A leucine on one helix of our target sat among side chains from both antibody chains, close to a methionine on another helix. The target was an HPr domain-containing protein from Lachnospiraceae, with this sequence: MEIRIKLNTVKNAMLFATVCDNYEEDIDYICGRYQIDAKSILGIMGIGLERECTVVFHSEDEYVKNKFKEDMKLWIVEE

We began from this antibody Fv: VH: QVQLVQSGAEVKKPGSSVKVSCKASGGTSDYYELSWVRQAPGQGLEYLGYIQHLFGHTRYNQKFKGRVTITADKSTSTAYMELSSLRSEDTAVYYCARWEFPDEGSYMDVYWGQGTMVTVSS VL: DVVMTQSPLSLPVTLGQPASISCRSSQSQPPGTAELFLYWFQQRPGQSPRRLIYKASNRFSGVPDRFSGSGSGTDFTLKISRVEAEDVGVYYCMQIVYTTYTFGQGTKLEIK

Every structure and outcome here was computed, by predicting the complex and assessing its interface, and none was measured. Numbering runs sequentially along each chain. I will call antibody residues heavy or light; all others belong to the target.

The first candidate carried heavy p.Met108Thr, in CDR-H3, where the methionine lay against the target's Leu42 and Met45. Our calculations indicated that the substitution was roughly neutral toward complex formation. Threonine kept Leu42 and let go of Met45, so that contact seemed dispensable. The start remained our working design.

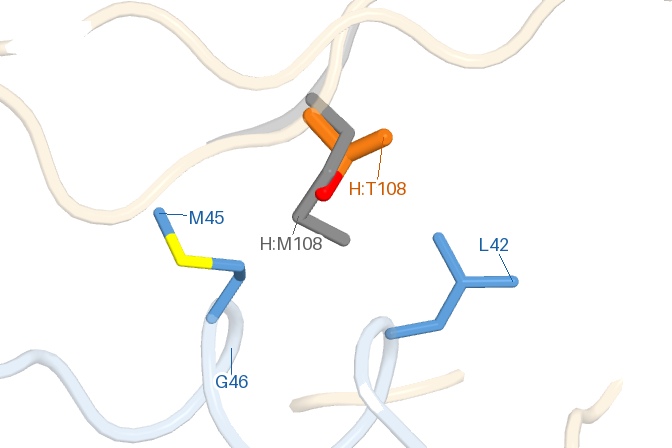
Heavy p.Met108Thr beside Leu42, Met45 and Gly46, with the old side chain gray, the new one orange and target residues blue. Throughout, dashed lines are the polar contacts of just the one model drawn; the text follows the consensus of the predictions, so the two can differ.

Next came heavy p.Tyr31Asn in CDR-H1 with heavy p.Gln52Leu in CDR-H2. The tyrosine had touched Val10, Lys11 and Met14; the glutamine had rested on Met14, hydrogen-bonding to its backbone and to Thr18. When both were introduced, the predicted complex was tighter, and this became the working design. Asparagine kept Val10 and Met14 and hydrogen-bonded to Lys11, while leucine met Met14 and Ile41. A nonpolar side chain may have suited those two greasy residues, but neither substitution was tested alone.

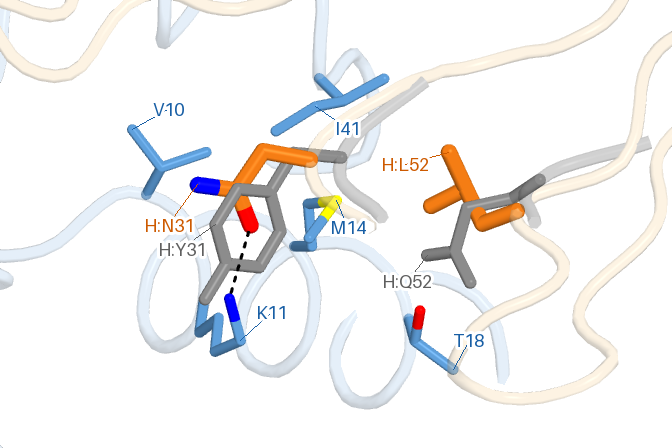
Heavy p.Tyr31Asn and p.Gln52Leu with target Val10, Lys11, Met14, Thr18 and Ile41.

Heavy p.Tyr32Ile was paired with heavy p.Arg59Leu. The CDR-H1 tyrosine had only grazed Met14, and the CDR-H2 arginine had formed a salt bridge with Asp21. Against the working design, the prediction came back far worse. No reliable pose emerged, so I cannot describe new contacts. Losing the salt bridge was a plausible cause, though the tyrosine might also have supported its loop.

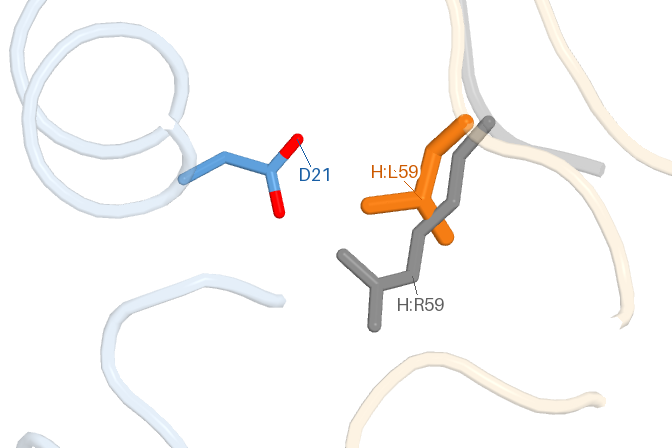
Heavy p.Arg59Leu with target Asp21.

We tried light p.Phe37Leu, in CDR-L1, where the ring had leaned on Ile36 and Gly43. Binding rose, according to the model, and the substitution was carried forward. Leucine touched only Ile36, and light Tyr98 lost its contact with Asp37. The smaller side chain perhaps fitted more easily, but the contacts did not explain the gain.

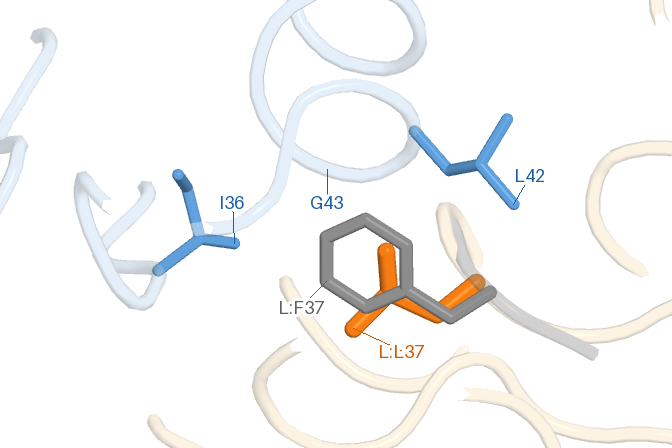
Light p.Phe37Leu with target Ile36, Leu42 and Gly43.

Another candidate combined heavy p.Leu54His, at a CDR-H2 residue then touching Lys11, with light p.Thr33Leu, at a CDR-L1 residue hydrogen-bonded to the Gln35 backbone. For predicted binding, the pair was very harmful. Histidine reached Lys11 and Met14. The new leucine lay against Gln35 and Ile36 without the hydrogen bond, and light Leu37 lost Ile36. Removing the threonine's hydroxyl may have been costly, although the histidine could have shared the blame.

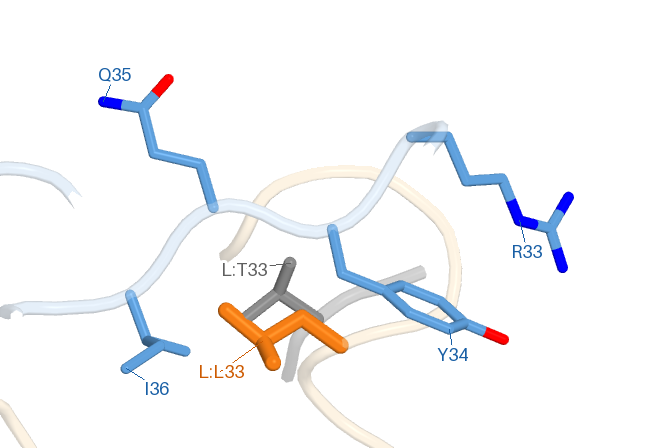
Light p.Thr33Leu with target Arg33, Tyr34, Gln35 and Ile36.

Then came heavy p.His57Glu with light p.Ile96Val. The CDR-H2 histidine had contacted Thr18 and hydrogen-bonded to Asp21; the CDR-L3 isoleucine had touched Leu42. Our calculations indicated that the pair strongly disfavored complex formation. Valine still reached Leu42 and glutamate still reached Thr18, but a negative charge now sat near Asp21 in place of the hydrogen bond. Repulsion seemed the likelier explanation, though it was not isolated.

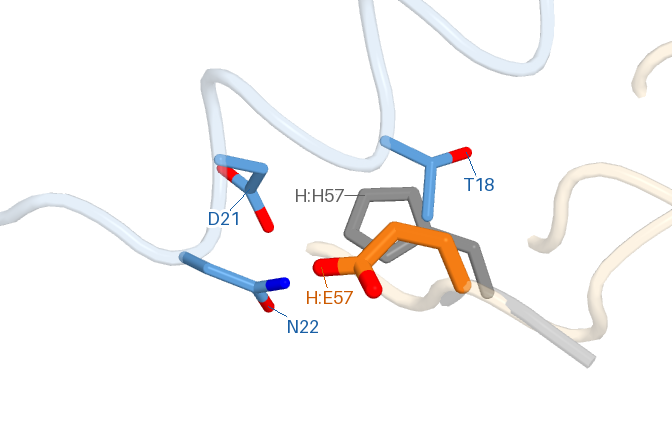
Heavy p.His57Glu with target Thr18, Asp21 and Asn22.

Light p.Gly32Tyr replaced a CDR-L1 glycine that had just brushed Tyr34. When it was introduced, the modelled complex was essentially no tighter or weaker, and we kept the glycine. The new ring settled against Arg33 and Tyr34, a reminder that added contact need not bring added benefit.

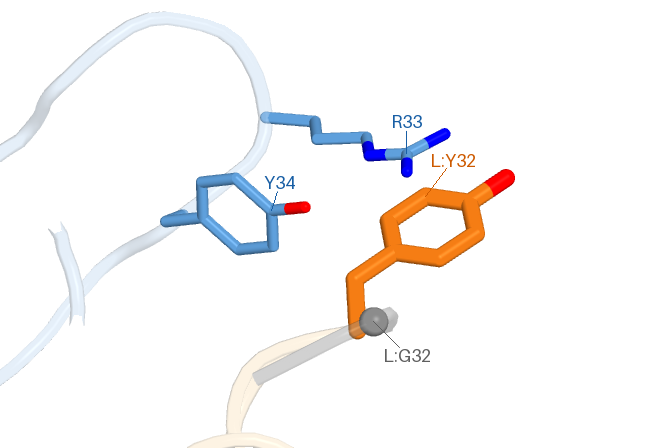
Light p.Gly32Tyr with target Arg33 and Tyr34.

Heavy p.Pro102Tyr arrived with light p.Tyr98Lys. The CDR-H3 proline had skimmed Val10 and Met45, and the CDR-L3 tyrosine had made a backbone hydrogen bond to Ser40. Compared with the working design, this candidate was predicted to be better, and it took over that role. Both new residues kept the old contacts. Elsewhere, heavy Leu54 gained Met14, and heavy Asp103 gained packing against Thr9 and Val10. Replacing proline may have let CDR-H3 settle differently, but the lysine could also have contributed.

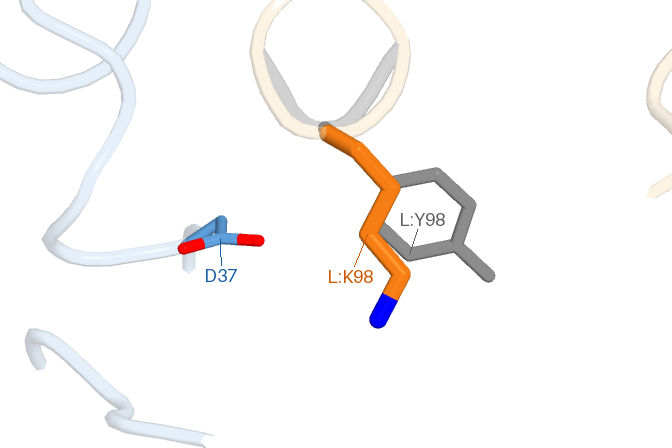
Light p.Tyr98Lys with target Asp37.

We tried heavy p.Asn31Ile with heavy p.Asp103Tyr. The asparagine had touched Val10 and Met14 and hydrogen-bonded to Lys11; the CDR-H3 aspartate had touched Thr9 and Val10, hydrogen-bonding to the latter's backbone. Modelled binding dropped. Isoleucine kept the same neighbors without the hydrogen bond, and tyrosine found no stable contact. Heavy Ser106 lost Gly48 and Leu49, and heavy Leu54 lost Met14, although heavy Glu33 and heavy Leu52 picked up Ile41. A loosened CDR-H3 was one reasonable reading of this joint result.

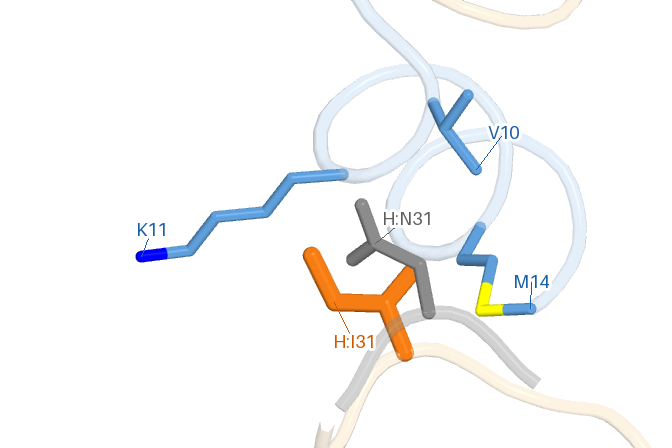
Heavy p.Asn31Ile with target Val10, Lys11 and Met14.

Heavy p.Leu54Gln changed the leucine now lying against Lys11 and Met14. For predicted binding, it was largely inconsequential, and leucine stayed. Glutamine kept only Lys11, and heavy Asn31 lost its hydrogen bond to that lysine. Apparently neither that bond nor this position's contact with Met14 was essential.

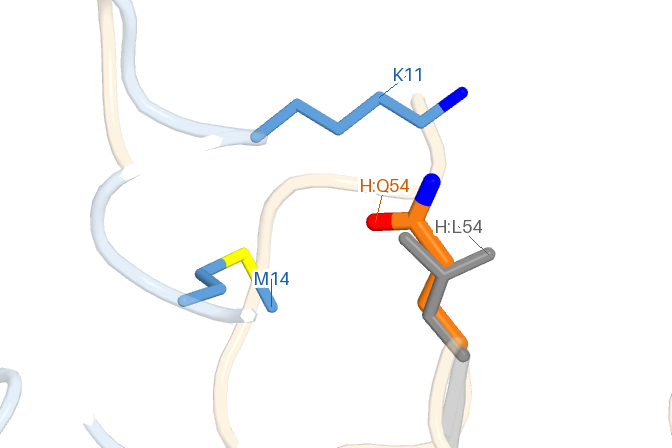
Heavy p.Leu54Gln with target Lys11 and Met14.

Heavy p.Tyr107Asp altered a CDR-H3 residue in faint contact with Met45. Our calculations indicated a roughly neutral effect on complex formation, and the working design stood. Aspartate was just as peripheral, which probably explained the tolerance, even though heavy Leu54 and heavy Phe101 lost Met14 and heavy Met108 lost Leu42.

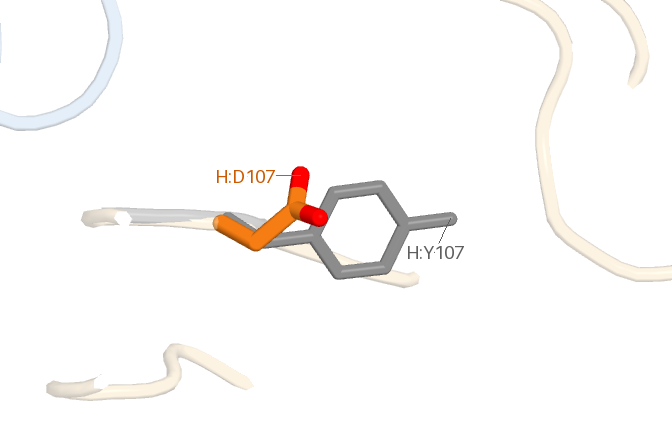
Heavy p.Tyr107Asp, with no target residue near enough to be drawn.

Heavy p.Phe55Met and heavy p.Phe101Val came together. The first ring, in CDR-H2, had covered Met14, Leu15 and Thr18; the second, in CDR-H3, had spanned Val10, Met14, Ile41, Leu42 and Met45. When both substitutions were introduced, the predicted complex was far weaker. Methionine kept its position's partners, but valine fell short of Ile41 and Leu42. Hydrogen bonds from heavy Asn31 and light Lys98 also disappeared, and new contacts elsewhere with Ile41 and Asp37 did not compensate. Valine was probably too small to bridge the two helices, though the pairing left that unproven.

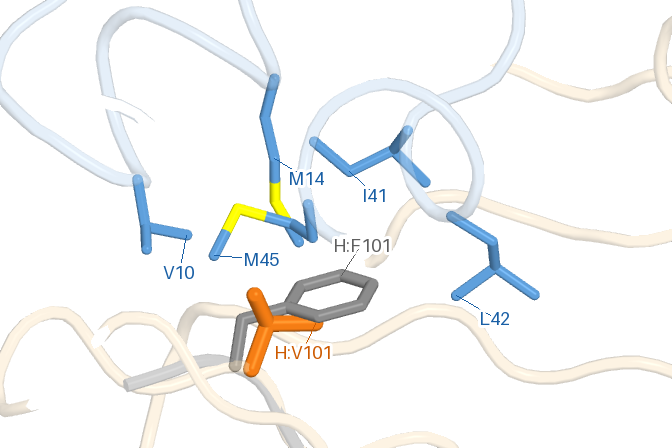
Heavy p.Phe101Val with target Val10, Met14, Ile41, Leu42 and Met45.

Light p.Thr33Ser returned us to the threonine bonded to the Gln35 backbone. Against the working design, the prediction was about equivalent, so threonine remained. Serine preserved the hydrogen bond; meanwhile, heavy Ser106 gained Gly46 and some heavy-chain contacts with Met14 and Val10 lapsed. Alongside the earlier leucine, this suggested that the hydroxyl mattered more than the methyl group.

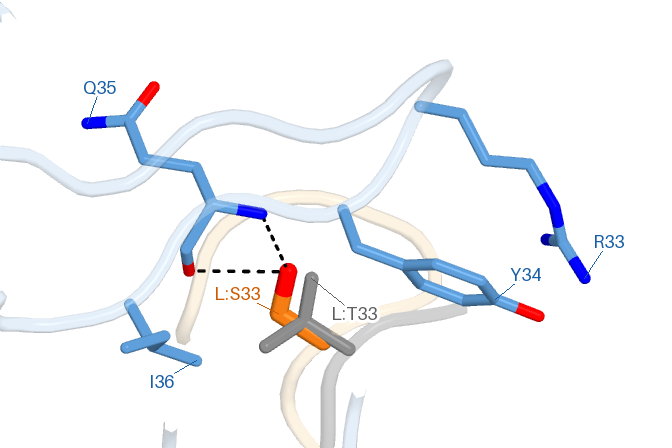
Light p.Thr33Ser with target Arg33, Tyr34, Gln35 and Ile36.

We tried heavy p.Asp103Asn, at the aspartate that touched Thr9 and bonded to the Val10 backbone. Binding held about steady in the model, and the substitution was not retained. Asparagine lost Thr9 but kept both packing and hydrogen bonding with Val10, while heavy Gly105 gained a backbone hydrogen bond to Glu50. The negative charge therefore appeared unnecessary.

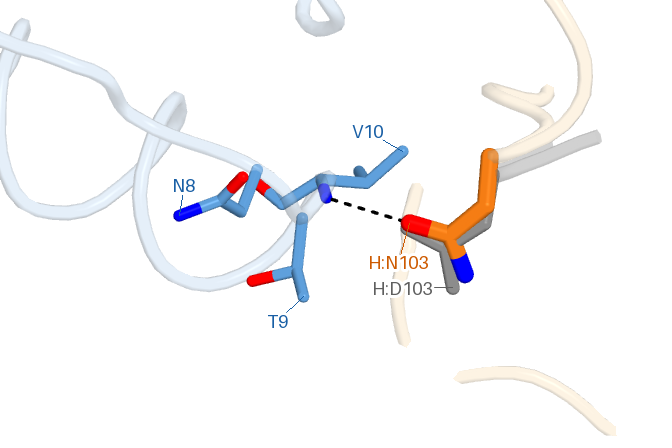
Heavy p.Asp103Asn with target Asn8, Thr9 and Val10.

Light p.Pro31Asp replaced a CDR-L1 proline that had scarcely reached Arg33. For computed binding, it made little difference, and proline stayed. Aspartate only brushed Arg33 and Tyr34, with no salt bridge, presumably because it sat too far out on the rim.

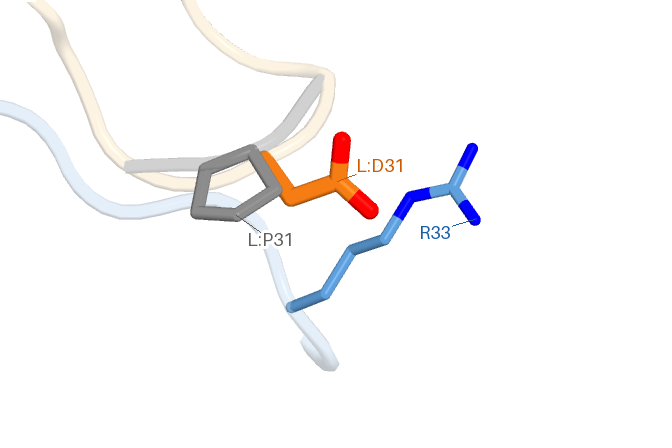
Light p.Pro31Asp with target Arg33.

The best design overall thus carried heavy p.Tyr31Asn, p.Gln52Leu and p.Pro102Tyr, with light p.Phe37Leu and p.Tyr98Lys. It ranked far above the start, and its interface was predicted with confidence. Its sequence was: VH: QVQLVQSGAEVKKPGSSVKVSCKASGGTSDNYELSWVRQAPGQGLEYLGYILHLFGHTRYNQKFKGRVTITADKSTSTAYMELSSLRSEDTAVYYCARWEFYDEGSYMDVYWGQGTMVTVSS VL: DVVMTQSPLSLPVTLGQPASISCRSSQSQPPGTAELLLYWFQQRPGQSPRRLIYKASNRFSGVPDRFSGSGSGTDFTLKISRVEAEDVGVYYCMQIVKTTYTFGQGTKLEIK

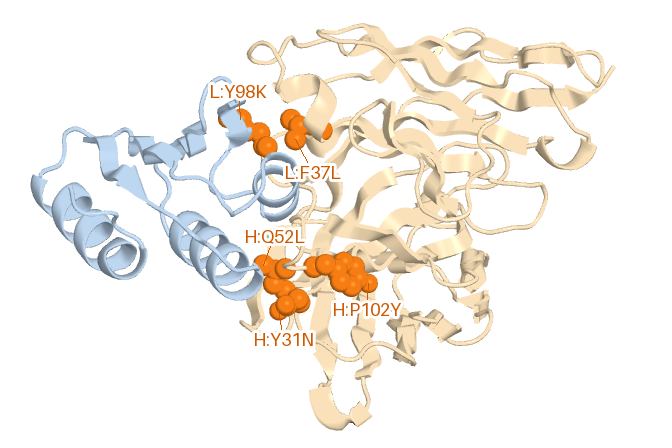
The whole final complex, with the target pale blue, the antibody pale orange and side chains that differ from the start as orange spheres.

So what did this target want? The predictions favored a hydrophobic center, with a large ring at heavy 101 bridging the Met14 and Leu42 helices and heavy Phe55 alongside. Heavy Trp99, heavy Met108, light Ile96 and light Tyr101 surrounded Leu42. Leucine was preferred to phenylalanine at light 37, the only gain traced to a single substitution. The others came as pairs: heavy Asn31 with heavy Leu52, and heavy Tyr102 with light Lys98.

Around that center, the predictions favored matched polar partners: histidine at heavy 57 and arginine at heavy 59 facing Asp21, a small hydroxyl side chain at light 33 for the Gln35 backbone, and aspartate or asparagine at heavy 103 for the Val10 backbone. Heavy 54, 107 and 108 and light 31 and 32 each tolerated a change without benefit. The warnings all came from paired substitutions, but they argued against placing an acid beside Asp21, removing its salt bridge, shrinking the central ring, or trading those small backbone-binding side chains for bulky ones.